Designing a minibinder for very short patch repair endonuclease

Target sequence: MDVHSPEQRSFNMSRIRGKDTQPEIMVRRWLWANGYRYRLYRKDLPGKPDIVLSKYRAAIFVHGCYWHRHGCRMTTTPESRKDFWITKFNDTIKRDKSNVRALLEKSWRVMVIWECSLHGKDADFDLVAKQIKDFLHSDVRYFASGSHVID

Starting binder: SVLESIGRRLKALGADPERVERAVRGARGGTPAEGRDALEAFADDAERVEREIPAADDDSEEAHVARKRLDSLQEDIAFAMVAVERRLKRQ

Here is the predicted structure of the unmutated complex.
């Protein structure tokens, strides 16, 4: 029946109700305002993409640069507990690469939006919005905002 | 402060409030070394929360959002740790 205990579901619900302005929300609001319809995730897709637009067979990931190791100036490594952080970073990189490859093999188109293009000193949301629109209305299989390549 | 913000986000994700508040209080002196110690404690708390989230079925939007928030929080902890380490080197 329910895959989770009521306590686990209630616990998770309580913890995600905090308010914040997340880069992912910026992208979703723009899509909605511009007439695009999307789903937040599909459990049958590798990596459970943040945003899925089935009409365009497009999956969009919104990645934090530090955690997903974009390679920009935000991508530094702590010295404290270094082995712990390096292990987490490497696992994330490997998983990201595997998910993108699996999506491409399933004939999905993949766009990665790096958080630094949405927030902070290097942000340019108008450019990102144009990139999303261009990507969705093209046959391009893979596109990533920013200058660094996952692989 | 950054530490207080991280502490509130940890508690919202289900971290033990007493452990979080103890770490925040331990950093009230405002030194980089105290900040490092608090961030190390926060990293431990985040790991405890992470173990609880993977145990939940991740077919739901709620579980997906919770994992994304934890990732963002761990990222902020790690980023803050680098900043504190840079201050410690300058001293």
């Amino acid at each position: 029946m329910d895959v989770h205990s009521p306590e686990q579901r209630s616990f998770n619900m309580s913890r995600i109700r905090g308010k914040d302005t997340q880069p992912e929300i910026m992208v979703r609001r723009w899509l909605w305002a511009n007439g695009y319809r999307y789903r937040l995730y599909r459990k049958d897709l590798p990596g459970k993409p943040d945003i899925v637009l089935s009409k365009y067979r497009a999956a969009i990931f919104v990645h934090g640069c530090y955690w997903h190791r974009h390679g920009c100036r935000m991508t530094t490594t702590p010295e404290s507990r270094k082995d712990f952080w390096i292990t987490k970073f490497n696992d994330t990189i490997k998983r990201d690469k595997s998910n993108v490859r699996a999506l491409l093999e399933k004939s999905w188109r993949v766009m990665v939006i790096w958080e630094c293009s949405l927030h902070g000193k290097d942000a340019d949301f108008d450019l990102v919005a144009k990139q999303i629109k261009d990507f969705l209305h093209s046959d391009v299989r893979y596109f990533a905002s920013g200058s660094h390549v996952i692989d | 402060s950054v530490l207080e913000s991280i502490g509130r986000r940890l508690k919202a994700l289900g971290a033990d409030p007493e452990r979080v508040e103890r770490a925040v209080r331990g950093a009230r002196g405002g030194t980089p070394a105290e900040g490092r110690d608090a961030l190390e404690a926060f990293a431990d708390d985040a790991e405890r929360v992470e173990r609880e989230i993977p145990a939940a079925d991740d077919d739901s939007e709620e579980a997906h959002v919770a994992r994304k928030r934890l990732d963002s929080l761990q990222e902020d902890i790690a980023f803050a740790m680098v900043a504190v380490e840079r201050r410690l080197k300058r001293q």

All structures and outcomes here are computed rather than measured, so real binding may differ.

1. Problem: The starting binder is the first template. What does K68G/F79Y, in its fourth helix, do? Solution: Predicted binding stays about level, and the template is kept. Gly68 gives up the lysine's salt bridge to target Asp50, and as the binder shifts, the ring at 79 moves from target Met74 to Tyr66. The salt bridge may be dispensable, or the new aromatic contact may offset its loss.

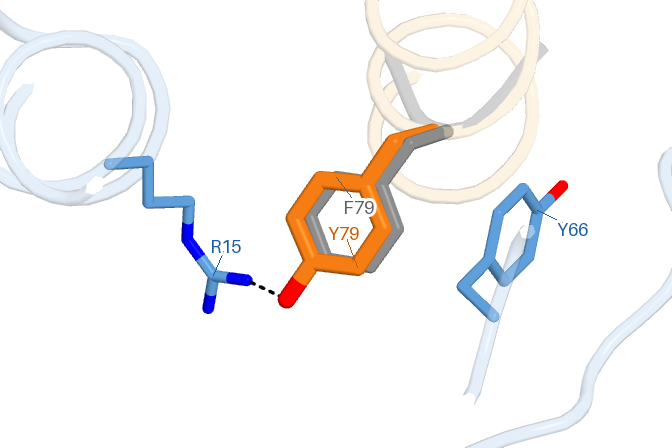
F79Y with target Arg15 and Tyr66, the old binder overlaid on the new pose; the old side chain is gray, the new one orange and target residues blue. In every panel, a dashed line is a polar contact in that particular model; some don't hold up in repeat predictions, and the text doesn't count them.

2. Problem: How does the binder fare with D57E/A66E, in a loop and helix 4 respectively? Solution: The modelled interface is essentially unchanged, so the template stays. Neither position holds a steady contact with the target before or after, which probably explains the indifference.

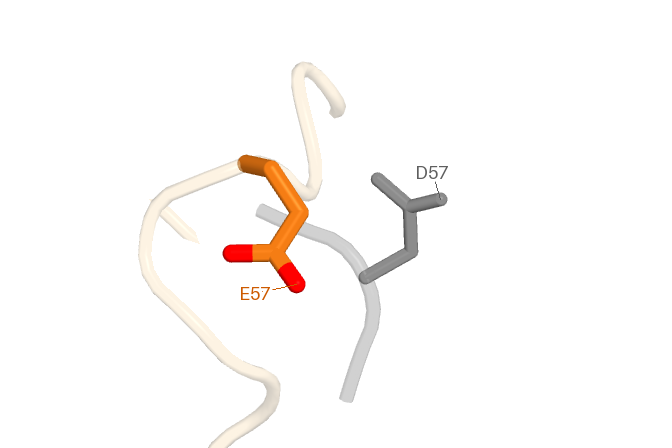
D57E, old and new poses overlaid, with no target residue near enough to draw.

3. Problem: What follows from D44E in helix 3 together with A56E in a loop? Solution: Computed binding hardly moves, and neither mutation is kept. Binder Asp44 forms a salt bridge with target Arg81, whereas the longer glutamate only grazes it. Glu56 gains a salt bridge to target Arg95 where alanine had no lasting contact, so one charge pair may replace another.

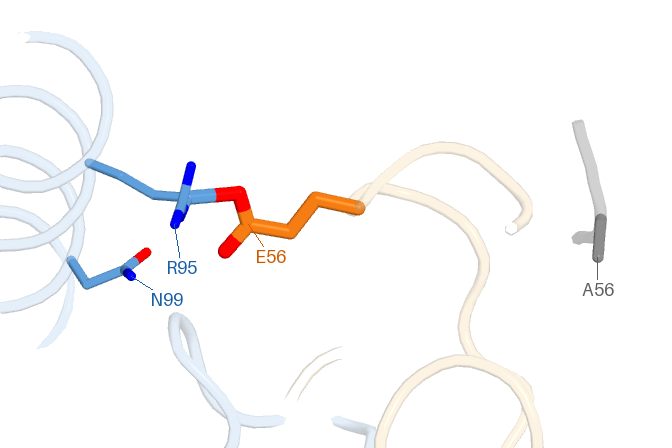
A56E with target Arg95 and Asn99, old and new poses overlaid.

4. Problem: Does A43R/E52N, both in helix 3, help or hurt? Solution: It is expected to hurt and is dropped. The binder can no longer be placed reliably. In the template, Ala43 just brushes target Arg81 and Glu52 has no steady partner. An arginine at 43 might crowd and repel Arg81, though the two mutations cannot be separated.

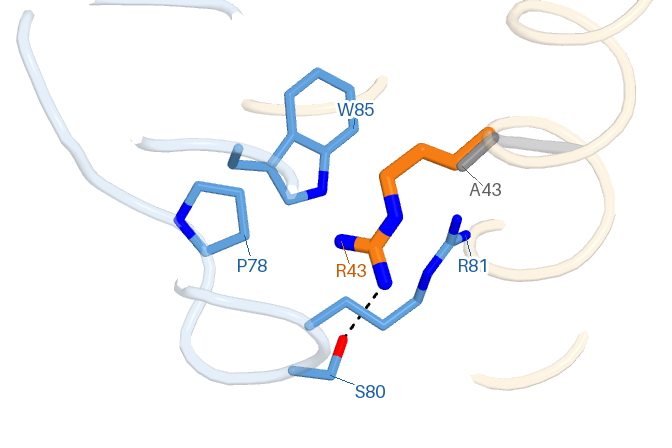
A43R with target Pro78, Ser80, Arg81 and Trp85.

5. Problem: What happens with A15Y in a loop and A78L in helix 4? Solution: The modelled interface deteriorates, and the template stands. Binder Ala15 has no steady contact, but Ala78 nestles against target Tyr66 and Trp85. Leucine may be too bulky for that space, although the mutant's placement is too uncertain to confirm a clash.

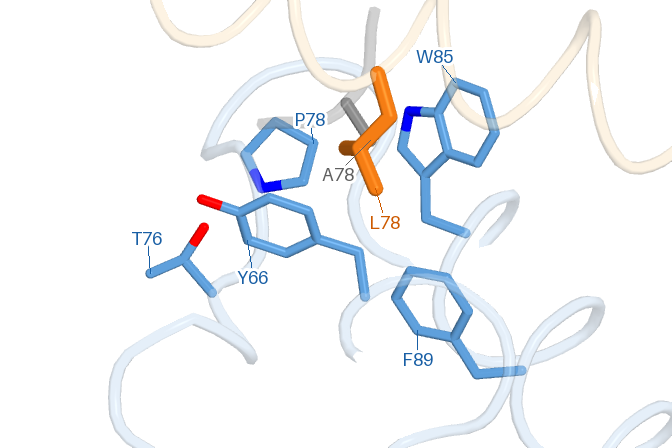
A78L with target Tyr66, Thr76, Pro78, Trp85 and Phe89.

6. Problem: How does A12R/E75D, in helices 1 and 4, compare with the template? Solution: Computed binding goes down, leaving no dependable pose, and the pair is discarded. Binder Glu75 lies against target Gly64, Tyr66 and Trp67 and hydrogen-bonds to the Tyr66 backbone. Aspartate may be too short for this site while keeping a negative charge near target Glu115. Arg12 could also repel target Arg15, which the alanine skims.

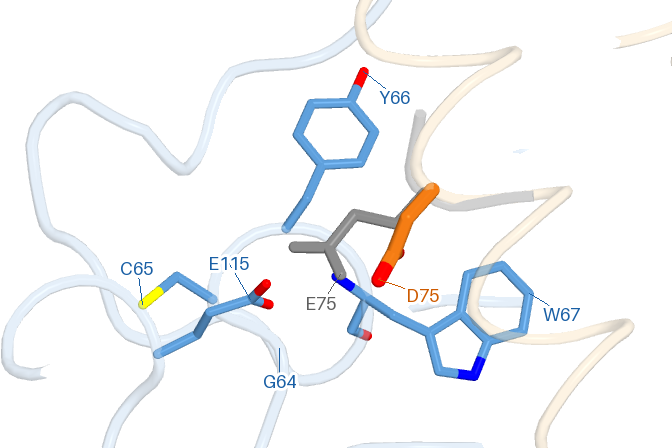
E75D with target Gly64, Cys65, Tyr66, Trp67 and Glu115.

7. Problem: D44N/E85Q turns acids in helices 3 and 4 into amides. What results? Solution: The pair is predicted to diminish binding and is not kept. Asparagine cannot form Asp44's salt bridge to target Arg81. Glutamine may be poorer than Glu85 at accepting hydrogen bonds from the backbone of target Glu79 and Ser80. Both reasons are tentative, since the binder's position becomes uncertain.

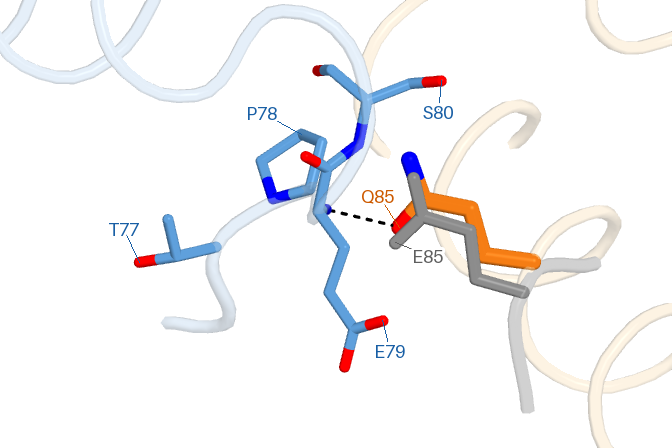
E85Q with target Thr77, Pro78, Glu79 and Ser80.

8. Problem: What is the effect of K68R/Q74F, both in helix 4? Solution: The modelled interaction gets much stronger, and this becomes the template. Arg68 keeps the salt bridge to target Asp50 and adds one to Glu24. Where Gln74 met only target Trp67, phenylalanine also reaches Phe84, Trp85 and Lys88, plausibly a good match for this aromatic patch. The binder shifts, and its Asp71 bonds with target Trp67 and Arg95. Neither mutation can take sole credit.

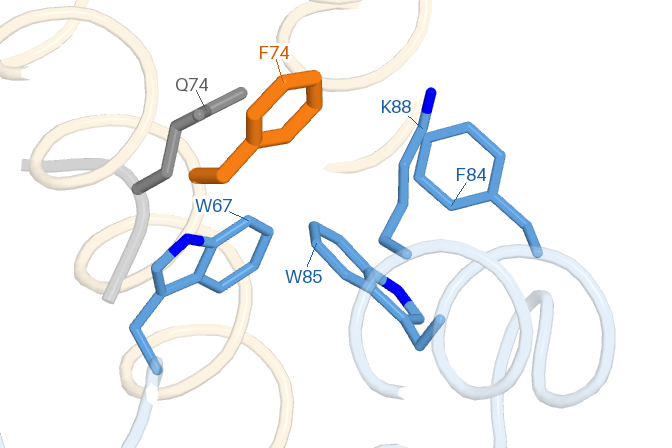
Q74F with target Trp67, Phe84, Trp85 and Lys88.

9. Problem: What does H64F/F74Q, within helix 4, do to this template? Solution: The modelled interaction gets weaker, so the template is retained. Phe64 touches target Tyr41 and Lys48 just as histidine does, but Gln74 keeps only Trp67 from the aromatic patch. The binder moves, and its Glu47 loses a salt bridge to target Lys88. These losses may account for the decline.

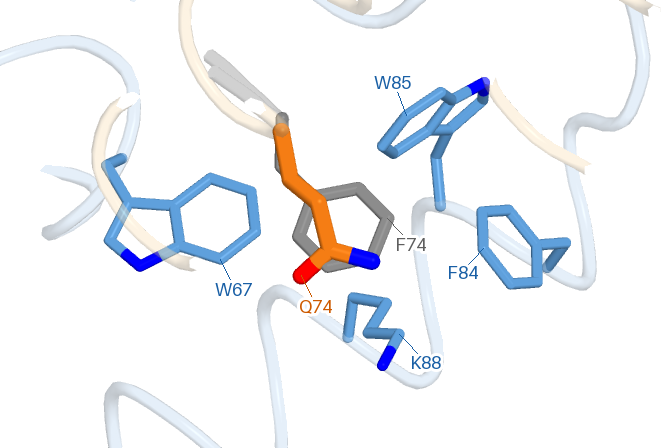
F74Q with target Trp67, Phe84, Trp85 and Lys88.

10. Problem: A66R/E75K makes helix 4 more positive. How does the design respond? Solution: Computed binding goes up, and both mutations join the template. Position 66 still has no steady partner, and in the shifted pose Lys75 touches target Trp67 but loses the glutamate's contact with Tyr66. The contacts do not explain the gain, though a positive charge may better suit the area near target Glu115.

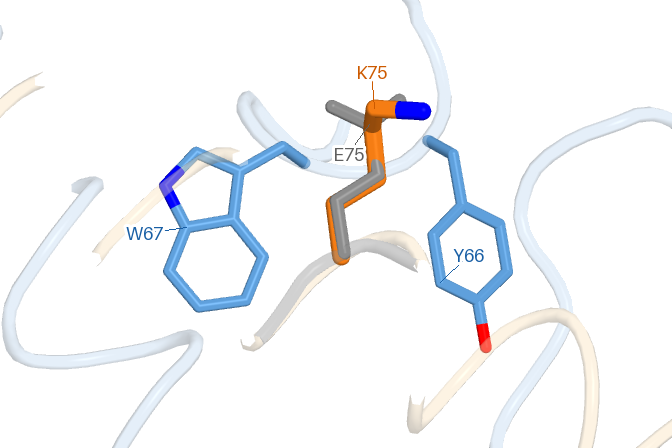
E75K with target Tyr66 and Trp67, old and new poses overlaid.

11. Problem: What comes of pairing D58G, in a loop, with F74Q? Solution: The modelled interface deteriorates sharply, with no trustworthy placement, and the pair is rejected. Binder Asp58 has no steady target contact, but glycine could loosen its loop. Removing Phe74 also takes a ring away from target Trp67, Phe84, Trp85 and Lys88. Either change could contribute.

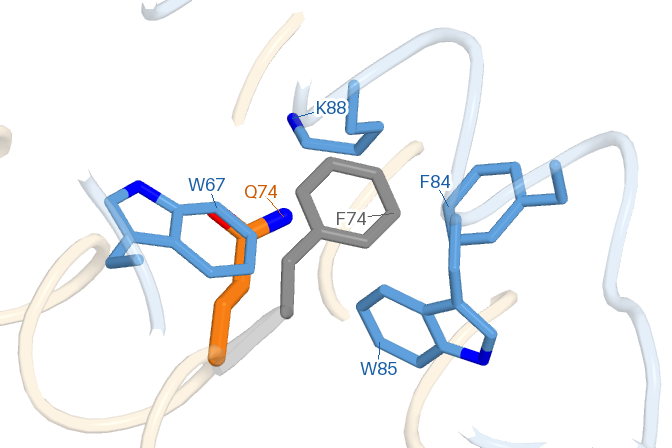
F74Q with target Trp67, Phe84, Trp85 and Lys88.

12. Problem: How does E34A/D71L, in helices 3 and 4, turn out? Solution: It is predicted to diminish binding greatly, so the template stays. Position 34 has no lasting contact either way. Leu71 still lies against target Trp67 and adds a backbone hydrogen bond to it, but loses the aspartate's salt bridge to Arg95. As the pose shifts, binder Ala43 leaves target Phe84 and binder Met81 leaves Ser80, while other contacts form. The cause of so large a drop is unclear.

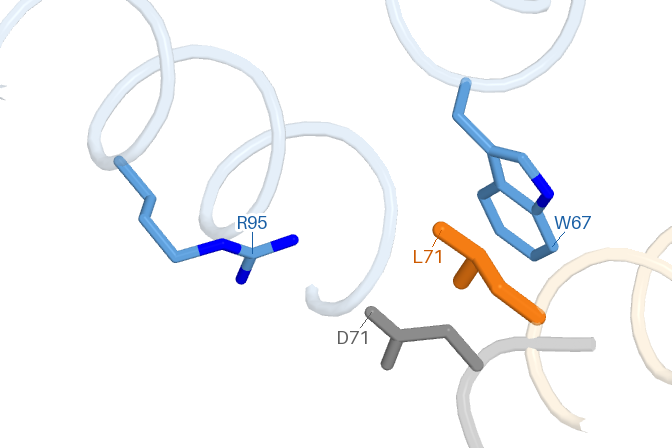
D71L with target Trp67 and Arg95.

13. Problem: Is R67G/A83D, in helix 4, a gain or a loss? Solution: Computed binding goes far down, and neither mutation is carried forward. Gly67 removes a like-charge encounter with target Arg95, and position 83 makes no steady contact before or after, so contacts offer no explanation. Glycine and aspartate both favor helices poorly and may unsettle this one.

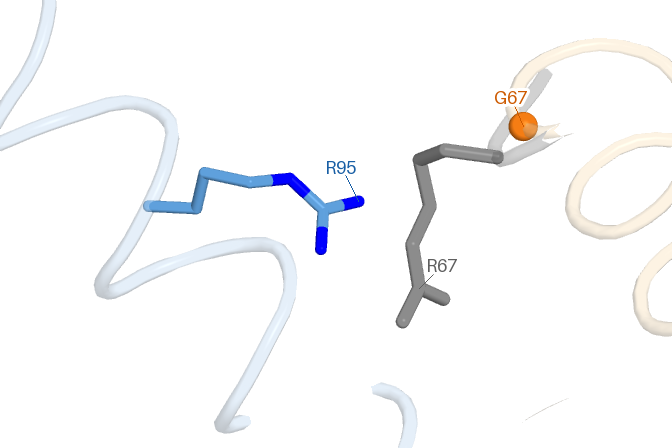
R67G with target Arg95.

14. Problem: What about L39F in helix 3 with H64E in helix 4? Solution: This is expected to hurt, and the template is unchanged. Position 39 has no steady target partner. Binder His64 rests against target Tyr41 and Lys48, while glutamate keeps only Lys48, without forming a salt bridge. Losing the ring contact may matter, despite small additions elsewhere.

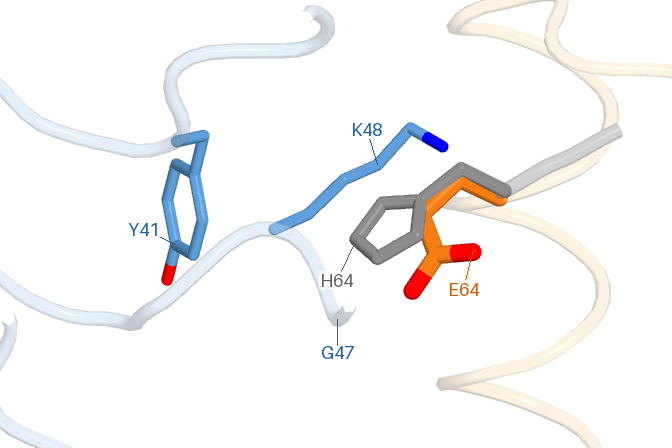
H64E with target Tyr41, Gly47 and Lys48.

15. Problem: What does D71L/F74Q, in helix 4, do? Solution: The modelled interface improves, and this becomes the template. Leu71 again trades the salt bridge to target Arg95 for a backbone hydrogen bond to Trp67. Gln74 lets go of target Phe84 and Trp85, but stays against Trp67 and Lys88 and hydrogen-bonds to the lysine. The binder shifts, its Glu40 pairing with target Arg81 and its Ala46 meeting Trp85. Both mutations appear in losing pairs earlier, so their value seems to depend on context.

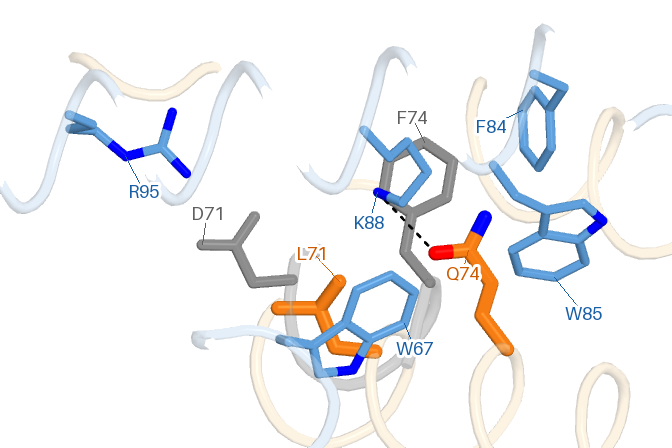
F74Q and D71L with target Trp67, Phe84, Trp85, Lys88 and Arg95.

The round 15 design is the best overall, with a confidently modelled interface and far stronger predicted binding than the start. It carries A66R/K68R/D71L/E75K, with glutamine restored at 74.

Final binder: SVLESIGRRLKALGADPERVERAVRGARGGTPAEGRDALEAFADDAERVEREIPAADDDSEEAHVRRRRLLSLQKDIAFAMVAVERRLKRQ

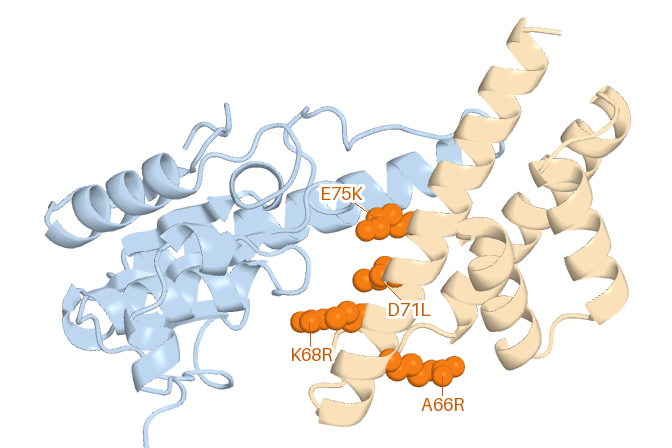
The final complex, with the target pale blue, the binder pale orange and side chains that differ from the start as orange spheres.

The predictions favor a binder that meets this target with helices 3 and 4. On helix 3, they favor acids: Glu40, Asp44 and Glu47 for target Arg81, and Glu50 for target Lys88. Loop residue Asp59 similarly pairs with target Lys48.

On helix 4, they favor Arg68 facing target Glu24, and Leu71, Gln74 and Lys75 around target Trp67. Phenylalanine also serves at 74 when 71 is aspartate, so those positions are best chosen together. A small Ala78 and nonpolar Phe79, Met81 and Val82 cover target Tyr66, Met74, Pro78 and Trp85, while Glu85 hydrogen-bonds to the backbone of target Glu79 and Ser80.

The predictions argue against bulk at binder positions 43 and 78, amides at 44 and 85, acids at 64 and 83, aspartate at 75, and glycine at 58 or 67. Each of these appears only alongside another mutation, so the warnings are provisional.